Q: What chemical problem does this site on the putative transcriptional regulatory protein pdtaR, from Pseudomonadota, pose for a 64-residue minibinder?

The target is: MTSANDAAGSPRRILIIEDEVLIGVLLEDMLMDLGYQVVDTVARIEDAAARVATSDFDAAVLDLNLNGQSSLPVADILISRNVPLIFVTGYGAQGLPARYQTVPVLQKPFRQEDLERHLKAVFAGA

The starting binder is: MSPEEFKRWIRSELGGMSRDKAIRVGSRLVLRAKSPEHALEFIDYMNPPPDVREEYRRVLRAKQ

Computed backbone of the complex, before any changes:
Amino acid sequence: MTSANDAAGSPRRILIIEDEVLIGVLLEDMLMDLGYQVVDTVARIEDAAARVATSDFDAAVLDLNLNGQSSLPVADILISRNVPLIFVTGYGAQGLPARYQTVPVLQKPFRQEDLERHLKAVFAGA
Amino acid sequence: MSPEEFKRWIRSELGGMSRDKAIRVGSRLVLRAKSPEHALEFIDYMNPPPDVREEYRRVLRAKQ
């Protein structure tokens, strides 16, 4: 079974939460090349908070900073629902609370291989 | 990372794409640009081959 597919052979569904249009489009393209389905790309924290309440995705890729605001409240919702996530950051992850220690961090600039590696890790226990 | 580092990174990713992929990705950028001026800036920055550039311009015209 590939990391991009669940046990039934369906593409794993990814939610993107990213405020920079170029990064969002790049993530969509990389995920599609890797065989994942992108269900949505959400740019504003208010929209993200509402969007993560649904159950139509299997993991999230979440920028730590959305338009100057911390995305950690959205991360907490995902964690409480046992939905795997990957953080994306341009400045590092120093100072993140201990509850995020196991969450993979994708540092900008990143390559498709880095994204693939993190996705494999988050789905490895599934 | 600085705005210039970011632009170099994005240009490098786009420059490595096949024609079909460049059309798909660039069209999404045009559709999501915050203004026609920003879309034109991205098109010029990407400096795509003429056929790809015309496709981006077509998408921009249809959006407006």
């Amino acid at each position: 079974m590939t990391s991009a597919n669940d046990a039934a052979g369906s593409p794993r569904r990814i939610l993107i939460i990213e405020d920079e249009v170029l990064i969002g489009v790049l993530l969509e393209d990389m995920l599609m090349d890797l065989g994942y389905q992108v269900v949505d790309t959400v740019a504003r924290i208010e929209d993200a908070a509402a969007r993560v309440a649904t159950s139509d995705f299997d993991a999230a890729v979440l920028d730590l900073n959305l338009n100057g605001q911390s995305s950690l409240p959205v991360a907490d919702i995902l964690i409480s629902r046992n939905v795997p996530l990957i953080f994306v950051t341009g400045y590092g992850a120093q100072g993140l609370p201990a509850r995020y220690q196991t969450v993979p961090v994708l540092q900008k600039p990143f390559r498709q291989e880095d994204l693939e590696r993190h996705l494999k890790a988050v789905f490895a226990g599934a | 990372m600085s705005p210039e580092e970011f632009k170099r990174w994005i240009r490098s990713e786009l420059g490595g794409m096949s024609r079909d992929k460049a059309i798909r990705v660039g069209s999404r950028l045009v559709l999501r640009a915050k203004s026609p001026e920003h879309a034109l800036e991205f098109i010029d920055y990407m400096n795509p081959p003429p056929d790809v550039r015309e496709e981006y311009r077509r998408v921009l015209r249809a959006k407006q």

A: Hydrophobic side chains lie beside acidic ones on a helix flanked by loops, so a binder meets both groups that avoid water and charges that are costly to bury. Every structure here, and every gain, loss or tie, is estimated by computation rather than measured.

Q: With the best design so far as each round's baseline, what does R28W do in the binder's second helix?

A: It is far inferior by the score. Arg28 lies against target Val25 and forms a salt bridge with target Glu28. Tryptophan cannot supply that charge, but its pose is too uncertain to interpret.

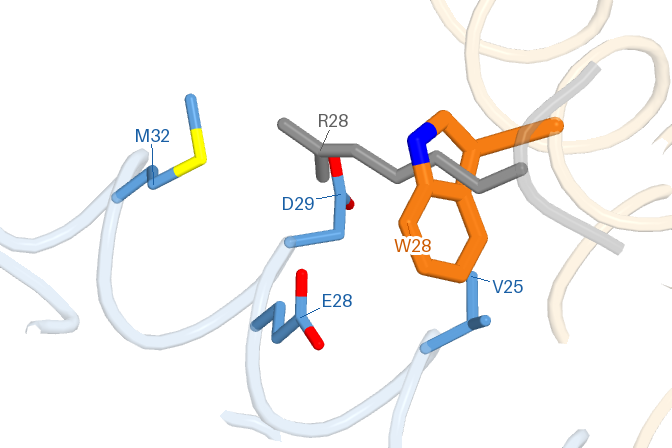
R28W near target Val25, Glu28, Asp29 and Met32, with the old side chain gray, the new one orange and target residues blue. Each close-up shows one of several predicted models, with close polar atoms joined by dashes; the description keeps to bonds found in a majority of the models.

Q: And W9M, in the first helix?

A: The score rates it inferior. Trp9 touches target Ile23, Leu26, Lys108, Pro109 and Phe110, and hydrogen-bonds to the Phe110 backbone. Methionine lacks both the broad ring and the donor, and no reliable pose emerges.

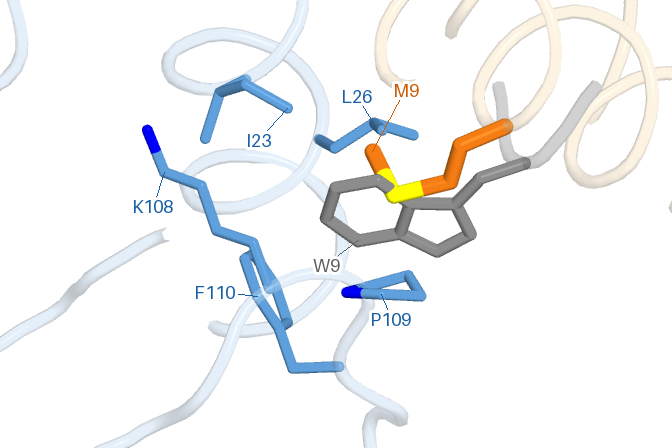
W9M beside target Ile23, Leu26 and Lys108 to Phe110.

Q: What about Y45I, in the third helix?

A: It is far superior and becomes the baseline. Tyr45 has no consistent target contact, whereas Ile45 reaches target Leu22, probably improving its hydrophobic cover. The gain comes despite losses elsewhere, including binder Met1's backbone hydrogen bond to target Gly90 and binder Arg24's salt bridge to target Asp29.

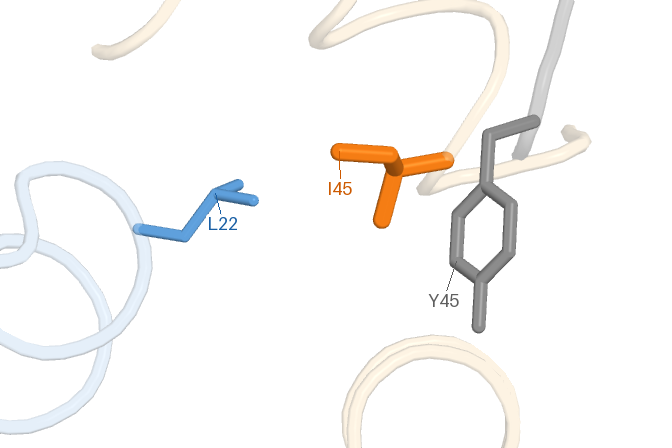
Y45I beside target Leu22, with the old binder laid onto the new pose.

Q: How does K21M+L29F+I45W fare, across the second and third helices?

A: By the score, it is far inferior. Met21 gives up lysine's salt bridges to target Asp29 and Asp33, Phe29 keeps target Val21 and Leu22 but loses Val25, and Trp45 loses its hold on target Leu22. No single mutation can be blamed.

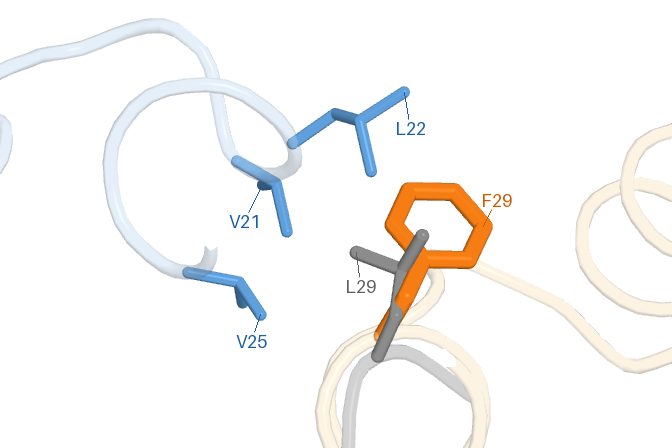
L29F near target Val21, Leu22 and Val25.

Q: What happens with W9I?

A: The result is far inferior. Ile9 touches only target Leu22, giving up tryptophan's contacts and hydrogen bond. Together with the methionine result, this suggests that hydrophobicity alone is not enough here.

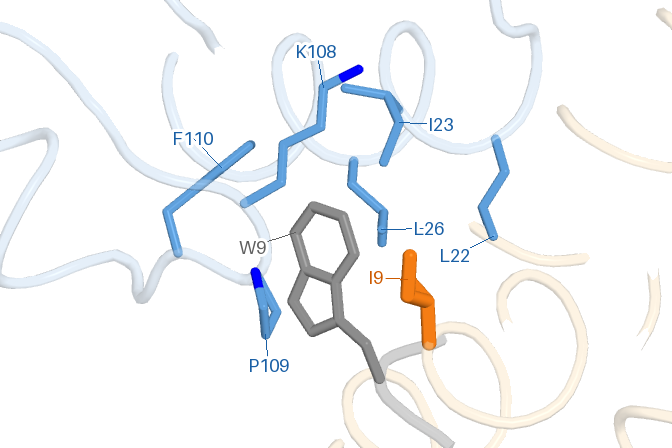
W9I with target Leu22, Ile23, Leu26 and Lys108 to Phe110.

Q: And M1Y, in the loop at the binder's N-terminus?

A: This scores as far inferior. Tyrosine rests on target Lys108 and Pro109 as methionine does, while binder Arg32 loses contact with target Val21. That hardly explains so large a drop.

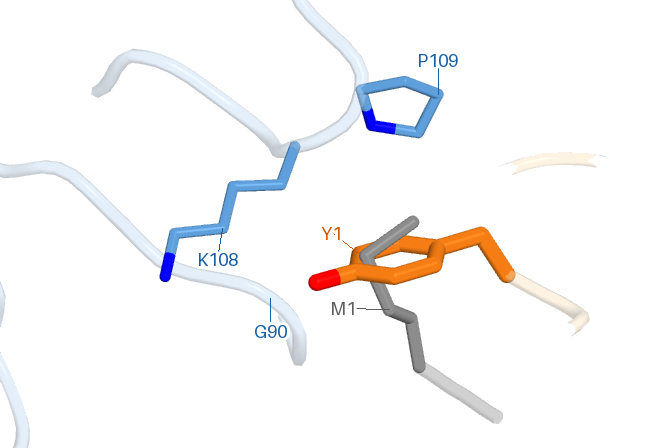
M1Y near target Gly90, Lys108 and Pro109.

Q: How does M1H compare with the baseline?

A: It is inferior by the score. Histidine leaves target Lys108 and Pro109 and only grazes Gly90, and binder Arg32 again loses target Val21. Flexible methionine may fit here better than either ring.

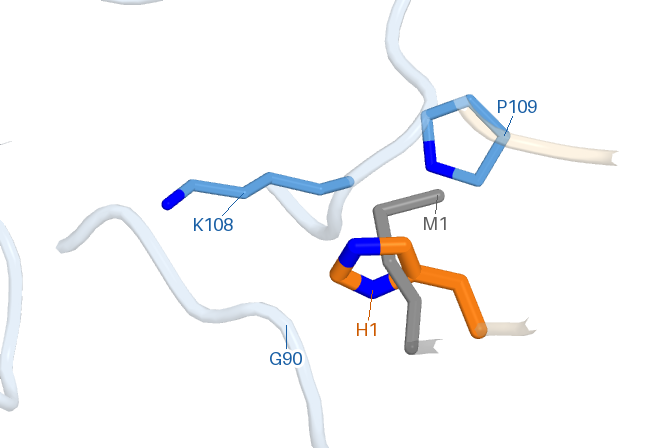
M1H near target Gly90, Lys108 and Pro109.

Q: What does R32N do in the second helix?

A: It gives a far inferior design. Arg32 covers target Val21 and Val25 and pairs with Glu28, while the short, neutral asparagine merely brushes Val21. Those losses probably matter in this baseline.

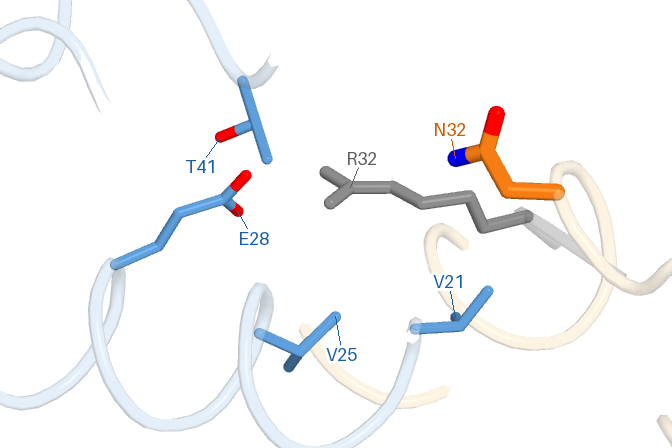
R32N near target Val21, Val25 and Glu28.

Q: And F6Y, in the first helix?

A: Tyrosine is inferior by the score. Both rings contact target Leu22 and Ile23, so the contacts give no explanation, though a hydroxyl may be costly beside these nonpolar groups.

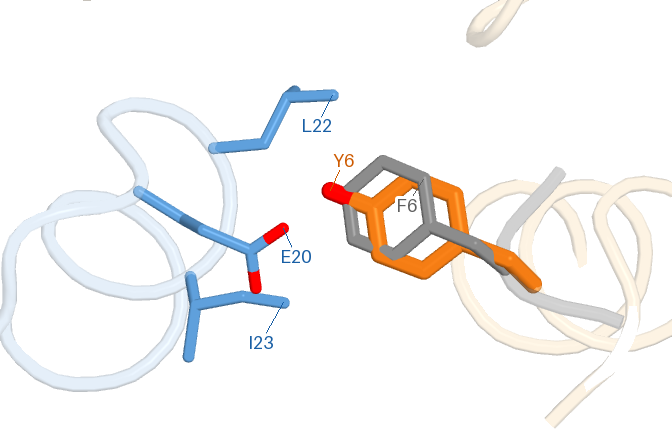
F6Y beside target Glu20, Leu22 and Ile23.

Q: What about L14F, in the same helix?

A: It is superior and joins Y45I in the baseline. Neither side chain touches the target consistently. Better packing within the binder is possible, but the contacts leave the gain unexplained.

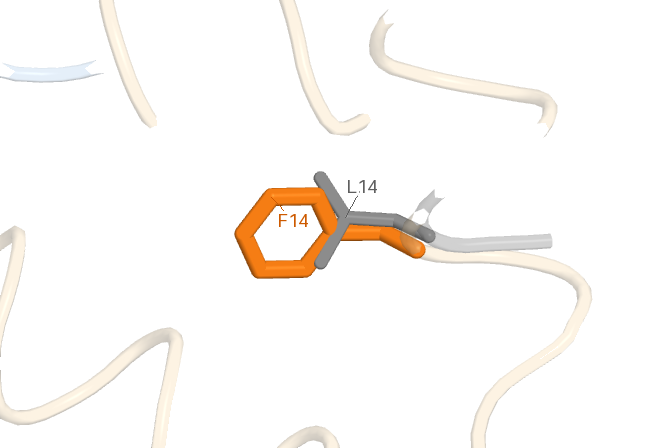
L14F, with no target residue close enough to draw.

Q: What comes of R28L?

A: The score is essentially level, so the baseline stays. The salt bridge to target Glu28 gives way to a glancing contact with target Val25. The earlier tryptophan penalty may therefore reflect bulk more than lost charge.

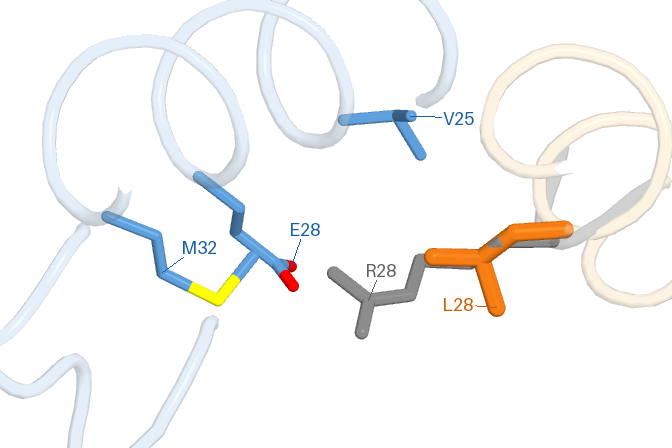
R28L near target Val25, Glu28 and Met32.

Q: And V25K, in the second helix?

A: That mutation is far inferior. Binder Val25 rests against target Asp29, whereas lysine pairs with target Asp29 and Asp33 and hydrogen-bonds to Gln112. The pose shifts and binder Lys21 loses both salt bridges, suggesting that the lysines compete for the same acids.

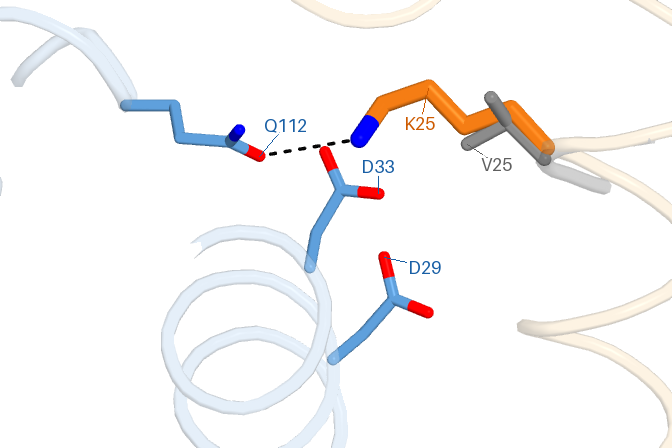
V25K near target Asp29, Asp33 and Gln112, with the old binder laid onto the new pose.

Q: How does F42L fare in the third helix?

A: It roughly ties and is not kept. Phe42 contacts target Val21 and Leu22, and leucine retains only Leu22. New contacts from binder Phe6 to target Glu20 and binder Met46 to target Leu22 may compensate.

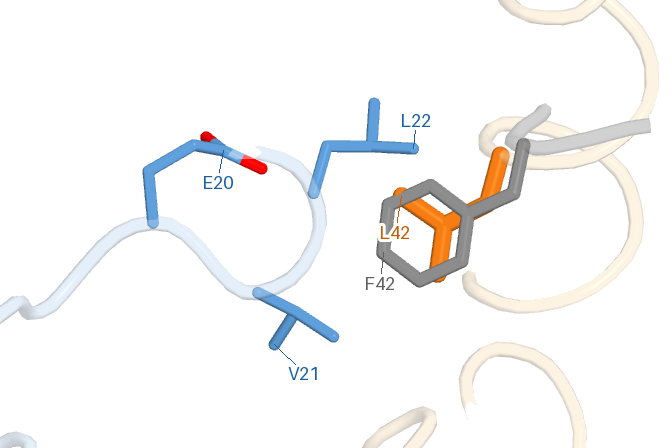
F42L beside target Glu20, Val21 and Leu22.

Q: What about E13I+L29V+R32N, across the first two helices?

A: The combination is superior by the score, and all three enter the baseline. Ile13 replaces a charged side chain against target Leu26, plausibly a better chemical match. Val29 keeps target Leu22 and Val25 but loses Val21, and Asn32 touches target Val25 without arginine's bridge to Glu28. Target Leu26 also gains binder Phe14 as a partner and loses Trp9. Since R32N alone is far inferior in an earlier baseline, its cost seems to be offset or to depend on its surroundings, but no one mutation can take the credit.

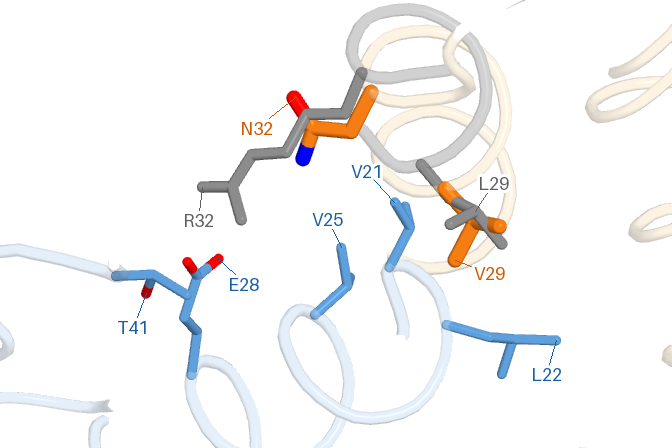
L29V+R32N near target Val21, Leu22, Val25 and Glu28.

Q: And G16A, in the first helix?

A: The score hardly moves, and glycine stays. Neither residue makes a lasting target contact.

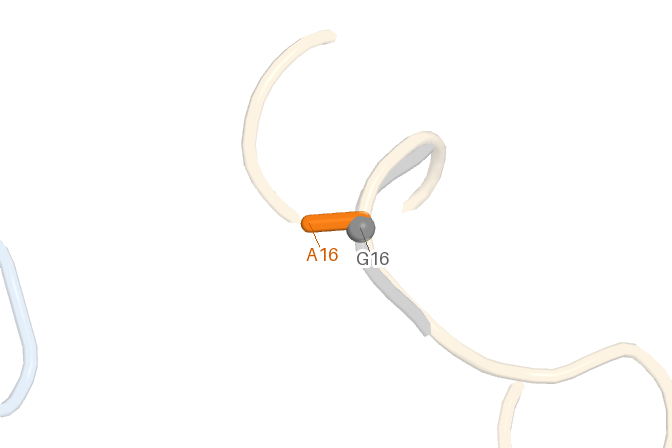
G16A, with no target residue close enough to draw.

Q: What does R28L+N32K+I45V do?

A: It is on a par with the baseline, which stands. Leu28 keeps target Val25 but loses the bridge to Glu28, while Lys32 leaves target Val25 and takes up that bridge, perhaps an even trade. Val45 contacts target Leu22 as isoleucine does.

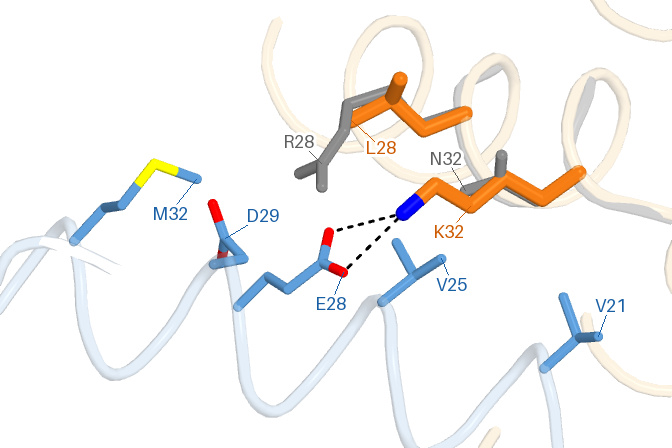
R28L+N32K near target Val21, Val25, Glu28, Asp29 and Met32.

Q: How about N32M?

A: It is neither superior nor inferior, so asparagine remains. Its contact with target Val25 gives way to methionine's faint touches on target Val21 and Val25.

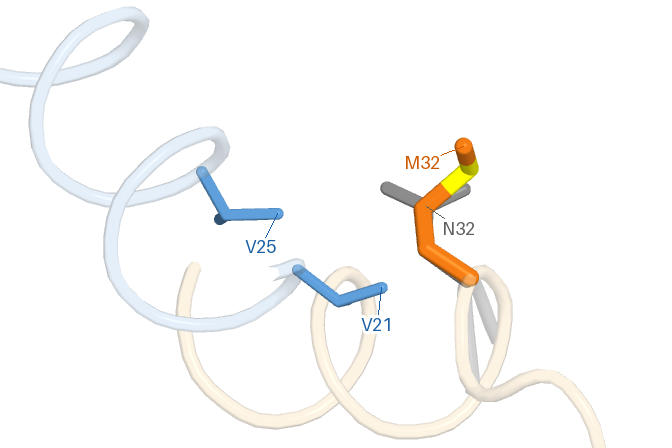
N32M beside target Val21 and Val25.

Q: And N32K alone?

A: It scores about the same and is not carried forward. Lysine exchanges contact with target Val25 for a salt bridge to Glu28. Binder Phe14 and Met46 pick up target Leu22, while binder Arg28 loses target Val25. A second positive partner for that acid appears to add little.

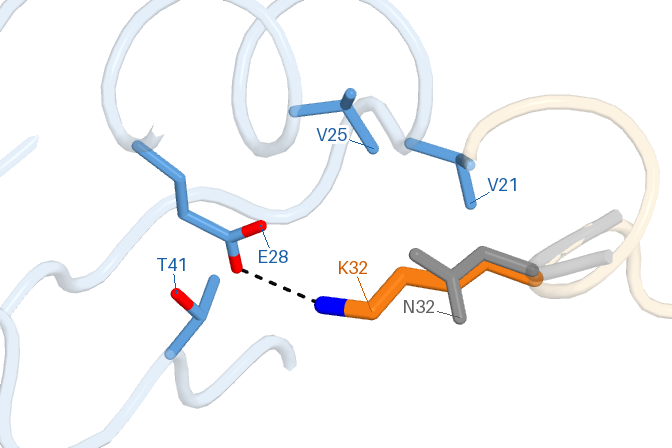
N32K near target Val21, Val25 and Glu28.

Q: Which design is best overall?

A: The one carrying E13I+L14F+L29V+R32N+Y45I, which is far superior to the start by the score and has a confidently predicted interface.

Its sequence is: MSPEEFKRWIRSIFGGMSRDKAIRVGSRVVLNAKSPEHALEFIDIMNPPPDVREEYRRVLRAKQ

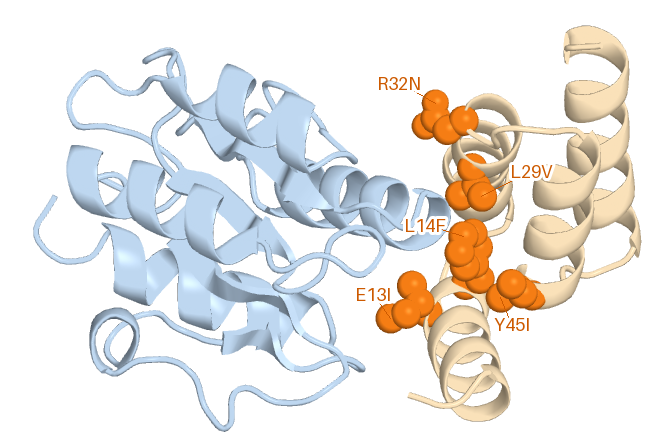
The final complex, with the target pale blue, the binder pale orange and side chains that differ from the start as orange spheres.

Q: What does this target want from a binder?

A: The predictions favor Met1 and Trp9 against the target loop around Pro109, with tryptophan hydrogen-bonding to the backbone. They also favor nonpolar cover for the target helix: binder Phe6 on Ile23, binder Ile13 and Phe14 on Leu26, and binder Ile10, Val29, Phe42 and Ile45 around Leu22. A compact, branched side chain appears to suit position 45, and leucine is tolerated at 42.

For the acids, the favored design pairs binder Lys21 with target Asp29 and Asp33, and binder Arg28 with target Glu28. In the later baselines, one positive residue at either 28 or 32 seems sufficient. The predictions argue against rings at 1, tyrosine at 6, aliphatic replacements at 9, a competing lysine at 25 and tryptophan at 28.